Side-chain substitutions in a minibinder against an HPr domain-containing protein

The target is an HPr domain-containing protein from Coriobacteriales.

Target sequence: MVELTHTIKDTLGFHARSVMLVSNECARWKSDMVVAHGSREASADDPIALMGLEAHKGDTISVKISGPDEQDAADFVAHLLRRL

Starting sequence of the 78-residue minibinder: SSNRRLSREWMLSLFRKFGLFALELKEKLRKAEAGEEKYSEEEVEEARSFFISLMEKFEKFRKKHPSTWDEFIAWMNQ

Folding the sequences together gives this model.
């Protein structure tokens, strides 16, 4: 299991396009990915749940990645998060 | 105040945002097909992929929350 943290820089936060991008790109991996904001969690392949995290600019999220490709997926997700 | 429980109105607000995004994607695809705007092949494929994924999520929501779905659709059609 690999855990990442990221503080959102996008002024729109987790808006519809950004959560669709995250969910589509993360669904390509065999690892399970859970995004958390405070006490809320969402599977990364569910864009509606991701928007429901209510993560805005300045908020910190975490991503827990577990599976057979977890290290490669984590490297990819770390680069993806820099776009947020 | 931030109430984050999954109330009916909270779910509707999320679905309304995705409903508007779905309309944006559909219009982009229509313009691309009609030749009204020039998009790269990558932009069109992204919009198509997003639209398909979103329609699949909407179908799951419709099955789980049929009365809330009906209200969302009525909002989209006003």
């Amino acid at each position: 299991m690999v855990e990442l943290t990221h503080t959102i820089k996008d002024t729109l936060g987790f808006h519809a396009r950004s959560v669709m991008l995250v969910s589509n790109e993360c669904a390509r991996w065999k690892s399970d990915m859970v995004v958390a904001h405070g006490s809320r969690e969402a599977s990364a392949d569910d864009p509606i749940a991701l928007m429901g995290l209510e993560a805005h600019k300045g908020d910190t999220i975490s991503v827990k990645i577990s599976g057979p490709d977890e290290q490669d997926a984590a490297d990819f997700v770390a680069h993806l998060l820099r776009r947020l | 105040s931030s109430n984050r429980r999954l109330s009916r109105e909270w779910m509707l607000s999320l679905f309304r945002k995705f409903g508007l995004f779905a309309l944006e994607l559909k219009e982009k695809l229509r313009k691309a097909e009609a030749g009204e705007e020039k998009y790269s092949e990558e932009e069109v494929e992204e919009a198509r992929s997003f639209f398909i994924s979103l329609m699949e999520k909407f179908e799951k929501f419709r099955k789980k929350h049929p009365s809330t779905w009906d209200e969302f659709i009525a909002w989209m059609n006003q």

Every structure and every effect on binding described here is predicted by computer rather than measured.

Round 1 makes the substitutions F18V and F21D in the first helix of the starting design, which serves as the template, the best design so far. The predicted effect is negative. Neither version can be placed reliably on the target, so contacts offer no explanation, and the two substitutions cannot be judged separately.

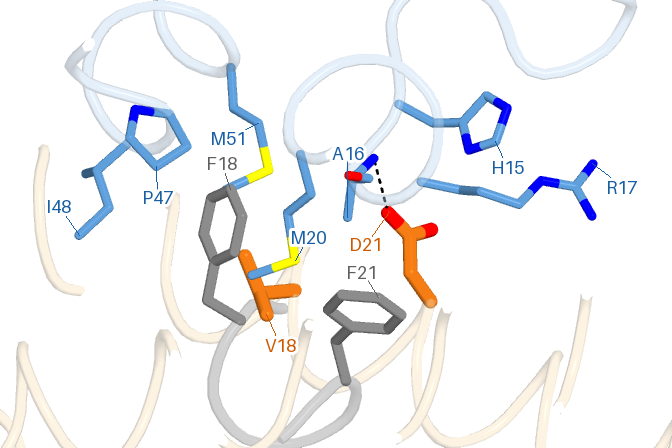
F18V and F21D, with old side chains in gray, new ones in orange, and target residues including A16, R17, M20 and I48 in blue. Throughout, dashed lines are the polar contacts of just the one model drawn; the description keeps to bonds found in a majority of the models.

Round 2 tries L14H, also in the first helix, and its predicted effect is negative. Histidine is more polar than leucine, but the binding geometry is uncertain with either residue, leaving the cause open.

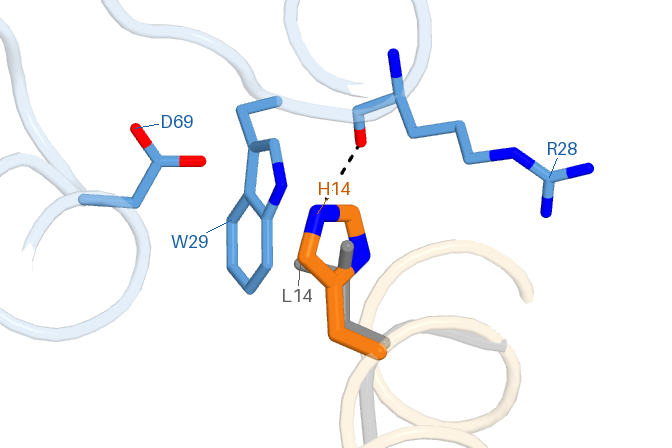
L14H near target R28, W29 and D69, with the old binder overlaid on the new pose.

Round 3 combines R4V, in the binder's opening loop, with L14I. The predicted effect is positive, and both enter the template. The binder now takes up a well-defined position, with V4 against target G52 and I14 against target M51. Both new side chains are compact and hydrophobic, which plausibly suits these nonpolar contacts, although either substitution could account for the gain.

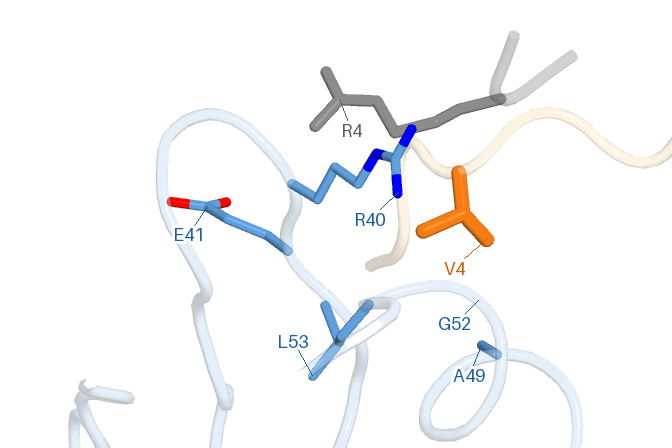
R4V near target R40, E41 and G52, with the old binder overlaid on the new pose.

In round 4, F18G has a strongly negative predicted effect. The template's F18 covers a hydrophobic patch made of target A16, V19, M20, P47, I48 and M51, whereas the glycine variant has no reliable placement. Removing the side chain probably leaves a hollow in the interface, and glycine's flexibility may also loosen the helix.

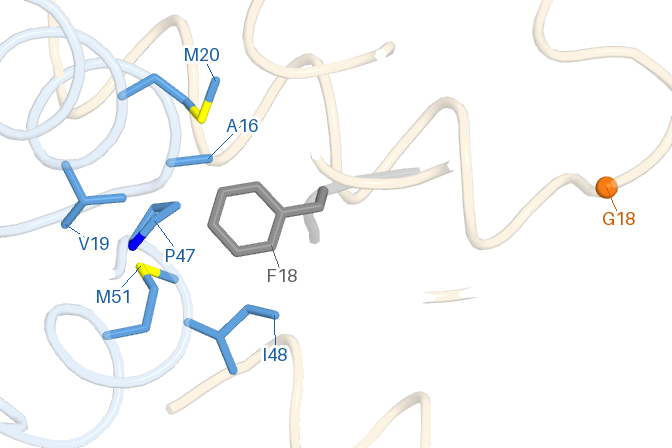
F18G overlaid on the earlier pose, with target A16, V19, M20, P47, I48 and M51.

Round 5 pairs F21E with L54P, in the second helix, and the predicted effect is strongly negative. In the template, F21 lies against target A16, R17 and M20, and binder L54 also meets that methionine. Afterward the binding geometry is uncertain. Glutamate puts a charge where a ring was packed, and proline tends to break a helix, so either could be responsible.

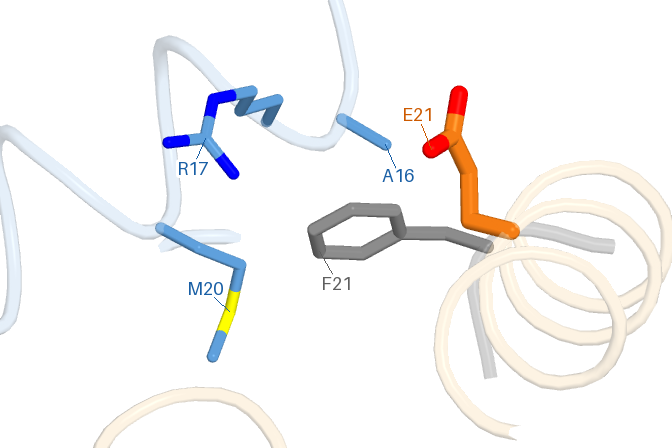
F21E overlaid on the earlier pose, with target A16, R17 and M20.

For round 6, I14F comes with E46Q, giving a strongly negative predicted effect. Beforehand, binder I14 touches target M51, and binder E46, in the second helix, forms a salt bridge with target R17. The variant cannot be positioned with confidence. The larger ring may crowd the interface, or the missing charge may matter, but this pair cannot distinguish the two.

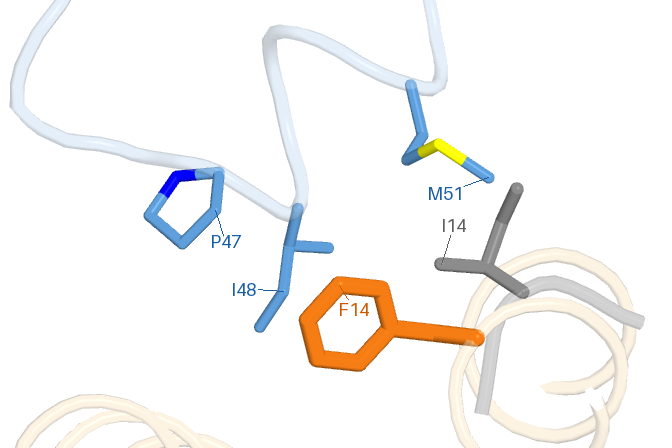
I14F overlaid on the earlier pose, with target P47, I48 and M51.

Round 7 tests I14K alone. Its predicted effect is strongly negative. Where isoleucine rests on target M51, the lysine variant yields no dependable arrangement. A likely reason is the cost of taking a charged group out of water to set it against a nonpolar surface.

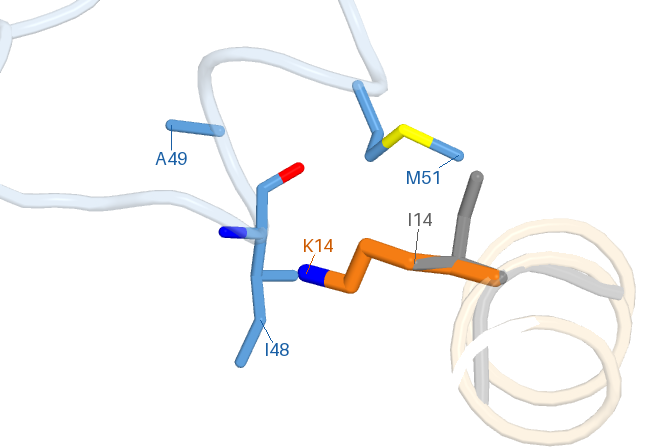
I14K overlaid on the earlier pose, with target I48, A49 and M51.

Round 8 introduces F18L, which has a positive predicted effect and joins the template. Of the broad patch under the phenylalanine, leucine keeps only target A16. Elsewhere, binder I14 reaches target I48, binder S49 hydrogen-bonds to target N24, and binder K57 hydrogen-bonds to the backbone of target D45. The smaller side chain may let the helices seat better while supplying hydrophobic bulk that glycine lacks. A residue can therefore touch less of the target while the whole design improves.

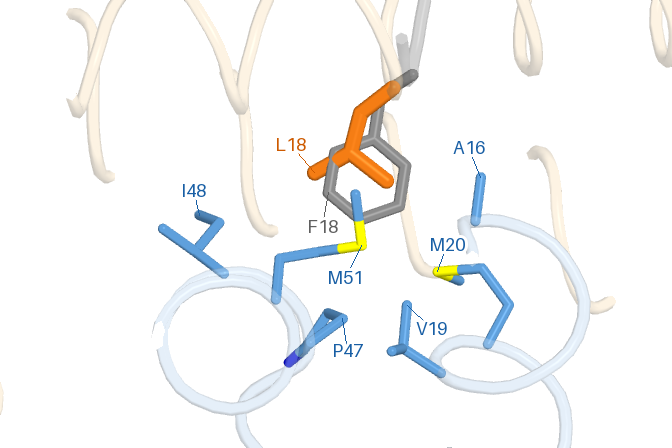
F18L with target A16, V19, M20, P47, I48 and M51.

In round 9, F50L makes the same exchange in the second helix. The predicted effect is positive, and L50 is carried forward. Both side chains sit against target M20, L21 and N24. Binder L18 now reaches target M20 and binder E46 reaches target L21, although binder S53 loses a hydrogen bond to target N24 and binder K28 approaches the like charge of target R17. Closer packing around the smaller residue may outweigh those costs.

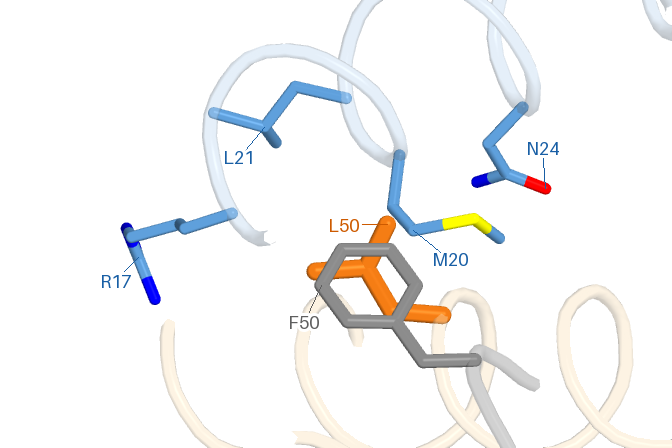
F50L with target R17, M20, L21 and N24.

Round 10 makes F21V, with a strongly negative predicted effect. Phenylalanine spans target A16, R17 and M20, and with valine the binder's position becomes uncertain. Hydrophobicity alone seems insufficient here: valine is probably too short to replace the ring, and it is less favorable in a helix.

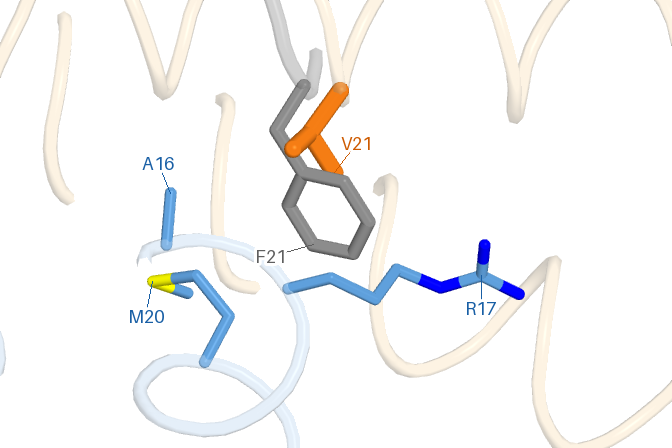
F21V with target A16, R17 and M20.

Round 11 joins W10Y in the first helix with S49F in the second, and the predicted effect is negative. Binder W10 lies against target M51, G52 and E54; tyrosine keeps only E54, adding a hydrogen bond to it. Binder S49 hydrogen-bonds to target N24 and R28, whereas phenylalanine simply leans on N24. Binder S53 regains its bond to that asparagine, but binder L50 loses touch with it, and binder L18 leaves target M20. These losses may explain the result, though neither substitution is tested alone.

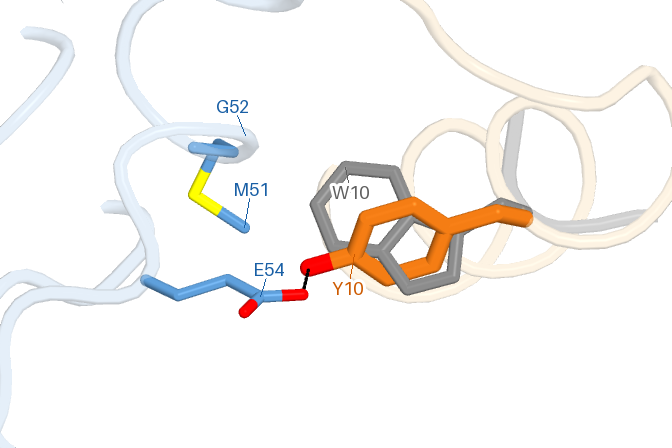
W10Y with target M51, G52 and E54.

With L50A in round 12, the predicted effect is strongly negative. Leucine fills the space beside target M20, L21 and N24, while the alanine variant has no trustworthy placement. Alanine is well suited to helices, so lost packing is a likelier cause than a disrupted helix.

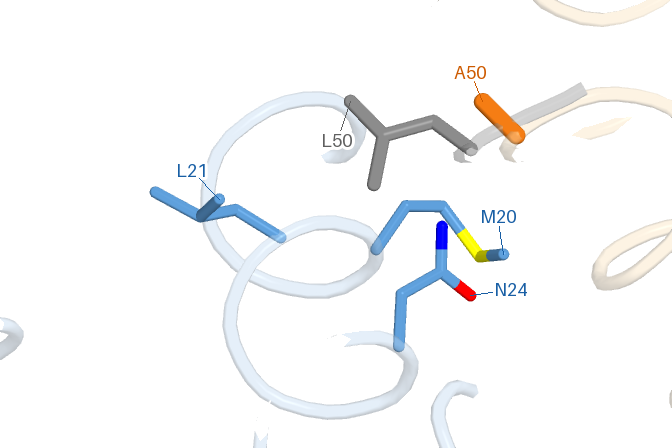
L50A with target M20, L21 and N24.

Round 13 tries W10Q. The predicted effect is positive, making this variant the template. Tryptophan's contacts with target M51, G52 and E54 disappear, and glutamine forms no lasting ones of its own, so the contacts do not explain the gain. One possibility is that the bulky ring hinders the fit of its neighbors.

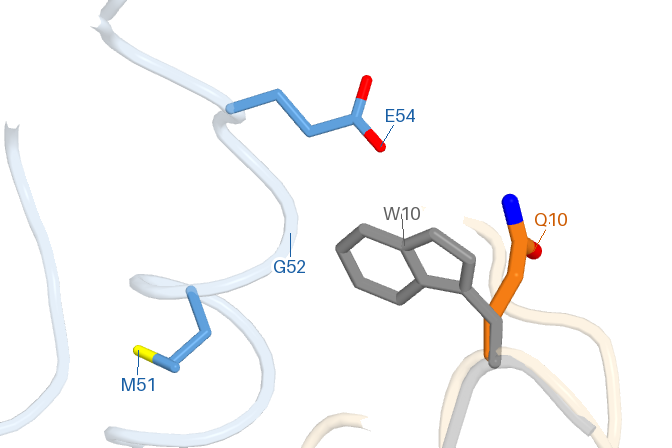
W10Q with target M51, G52 and E54.

In round 14, L50V has a roughly neutral predicted effect, and the template keeps leucine. Valine retains the contact with target N24 but gives up M20 and L21. Set beside the alanine result, this suggests that a branched hydrophobic side chain can be enough even without leucine's full reach.

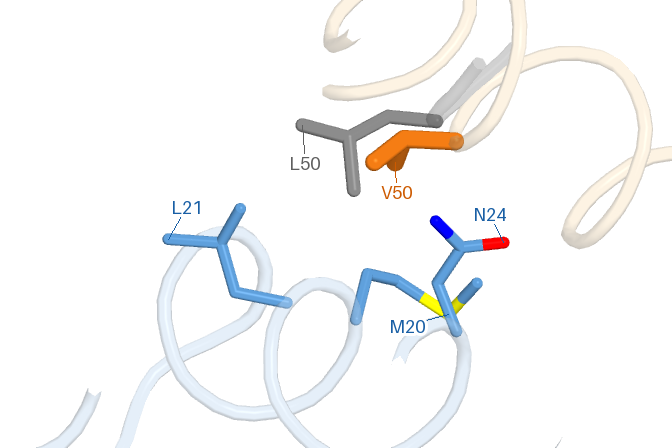
L50V with target M20, L21 and N24.

Round 15 reverses a charge in the first helix with K17E. The predicted effect is about neutral, so K17 stays. Both residues lie against target M51. Glutamate adds a hydrogen bond to the backbone of target A16, and binder N3 gains contact with target E41, without evident benefit. The carbon stem shared by lysine and glutamate may matter more than the charge at its tip.

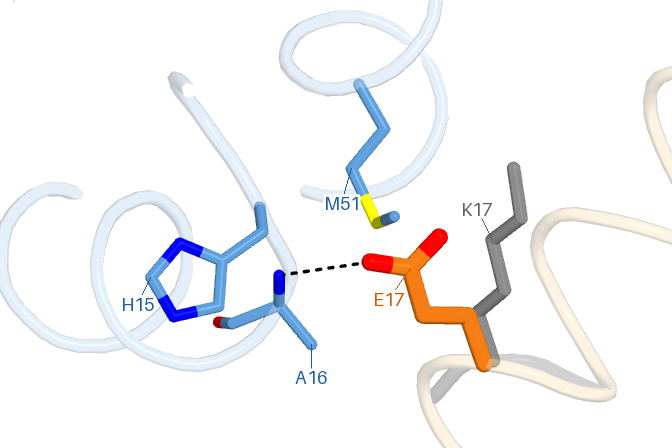
K17E with target H15, A16 and M51.

I14M, in round 16, is also close to neutral in its predicted effect, and the template is unchanged. Methionine meets target I48 and M51 just as isoleucine does, and binder L18 picks up target I48. A flexible, nonpolar chain of similar size appears to be an adequate substitute.

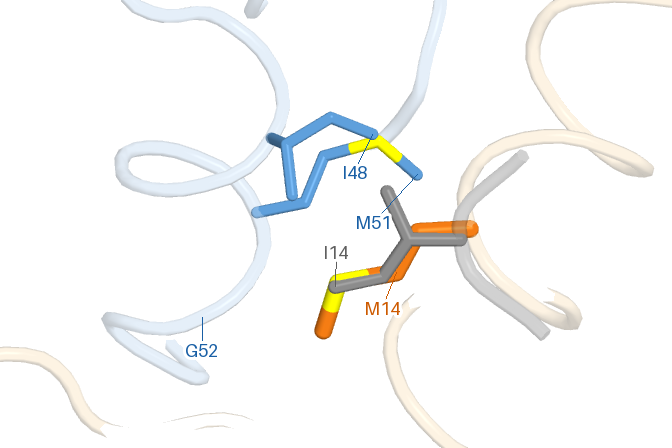
I14M with target I48, M51 and G52.

Round 17 places F61R in the second helix, and the predicted effect is strongly negative. Phenylalanine covers target P47 and I48. Arginine holds only I48, and L6 in the binder's loop loses its own contact with that residue. A charged, flexible side chain is probably a poor cover for this hydrophobic spot.

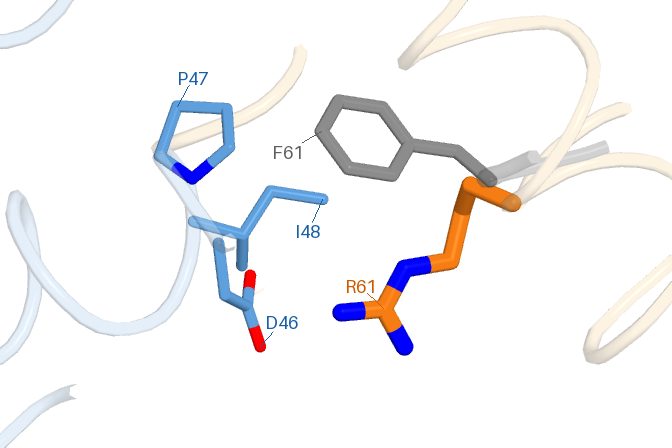
F61R with target D46, P47 and I48.

Round 18 tests L50N, whose predicted effect is strongly negative. Asparagine trades leucine's packing against target M20, L21 and N24 for a hydrogen bond to N24. Binder L6, L18 and S49 also lose their respective contacts with target I48, M20 and N24. A new salt bridge from binder E24 to target R17 and a contact from binder N3 to target E41 do not compensate. Since the smaller valine is tolerated, polarity is the likelier problem than size.

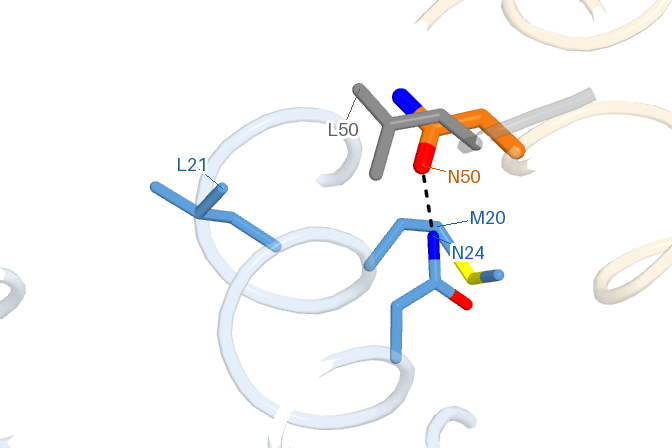
L50N with target M20, L21 and N24.

Round 19 makes S13E in the first helix, for an essentially neutral predicted effect, and serine stays. Neither residue is in sustained contact with the target, which probably explains why the added charge matters so little.

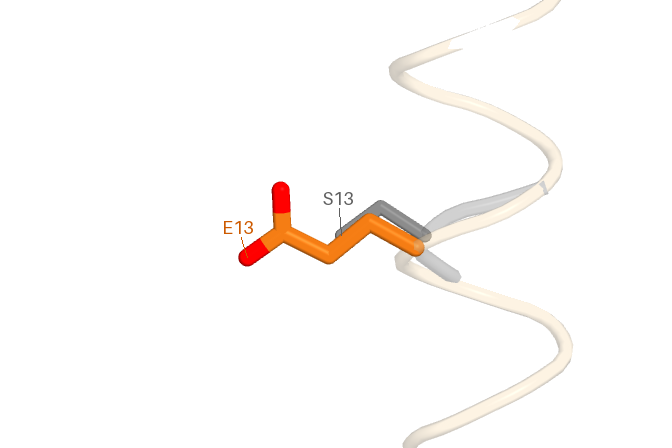
S13E, with no target residue close enough to be drawn.

The best design overall is the template from round 13, which carries R4V, W10Q, L14I, F18L and F50L. Its predicted binding ranks far above that of the starting design, and its interface is modelled with confidence.

Final sequence: SSNVRLSREQMLSIFRKLGLFALELKEKLRKAEAGEEKYSEEEVEEARSLFISLMEKFEKFRKKHPSTWDEFIAWMNQ

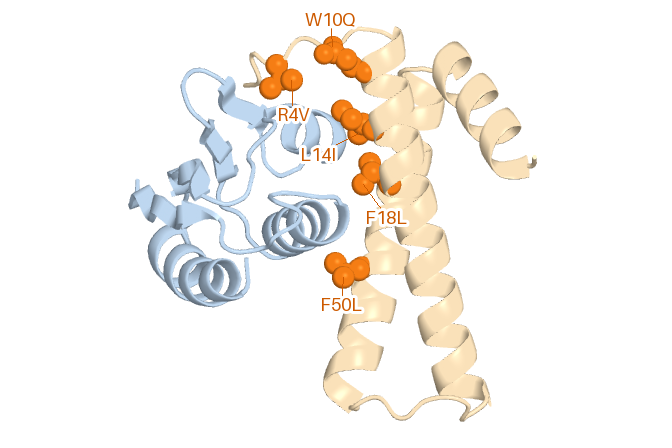
The whole final complex, with the target in pale blue, the binder in pale orange and side chains that differ from the start as orange spheres.

The predictions favor a binder that covers the target's hydrophobic helical surface with side chains of suitable size. Binder L18, F21, L50 and L54 gather around target M20, while binder L6, I14, F15 and F61 gather around target I48. On the binder, position 14 suits isoleucine or methionine, and position 50 suits leucine or valine. Leucine is preferred to phenylalanine at both 18 and 50, yet phenylalanine remains the best residue tried at 21 and 61. Binder V4 rests on target G52, although its benefit cannot be separated from that of binder I14.

Polar contacts border this core in the model. Binder S2 and N3 hydrogen-bond to the target backbone, the former at S43 and the latter at S39 and E41. Binder S49 bonds to target N24, binder K57 bonds to the backbone of target D45, and binder E46 forms a salt bridge with target R83. None of these binder residues is substituted alone, so their individual worth is uncertain. Binder positions 13 and 17 tolerate glutamate, and position 10 does better with glutamine than with tryptophan.

The predictions disfavor lysine or histidine at binder position 14, arginine at 61 and asparagine at 50. They also disfavor trimming the core too far, as with glycine at 18, valine at 21 or alanine at 50. Above all, they favor keeping the central contacts nonpolar and well filled, even where a polar replacement offers a new hydrogen bond.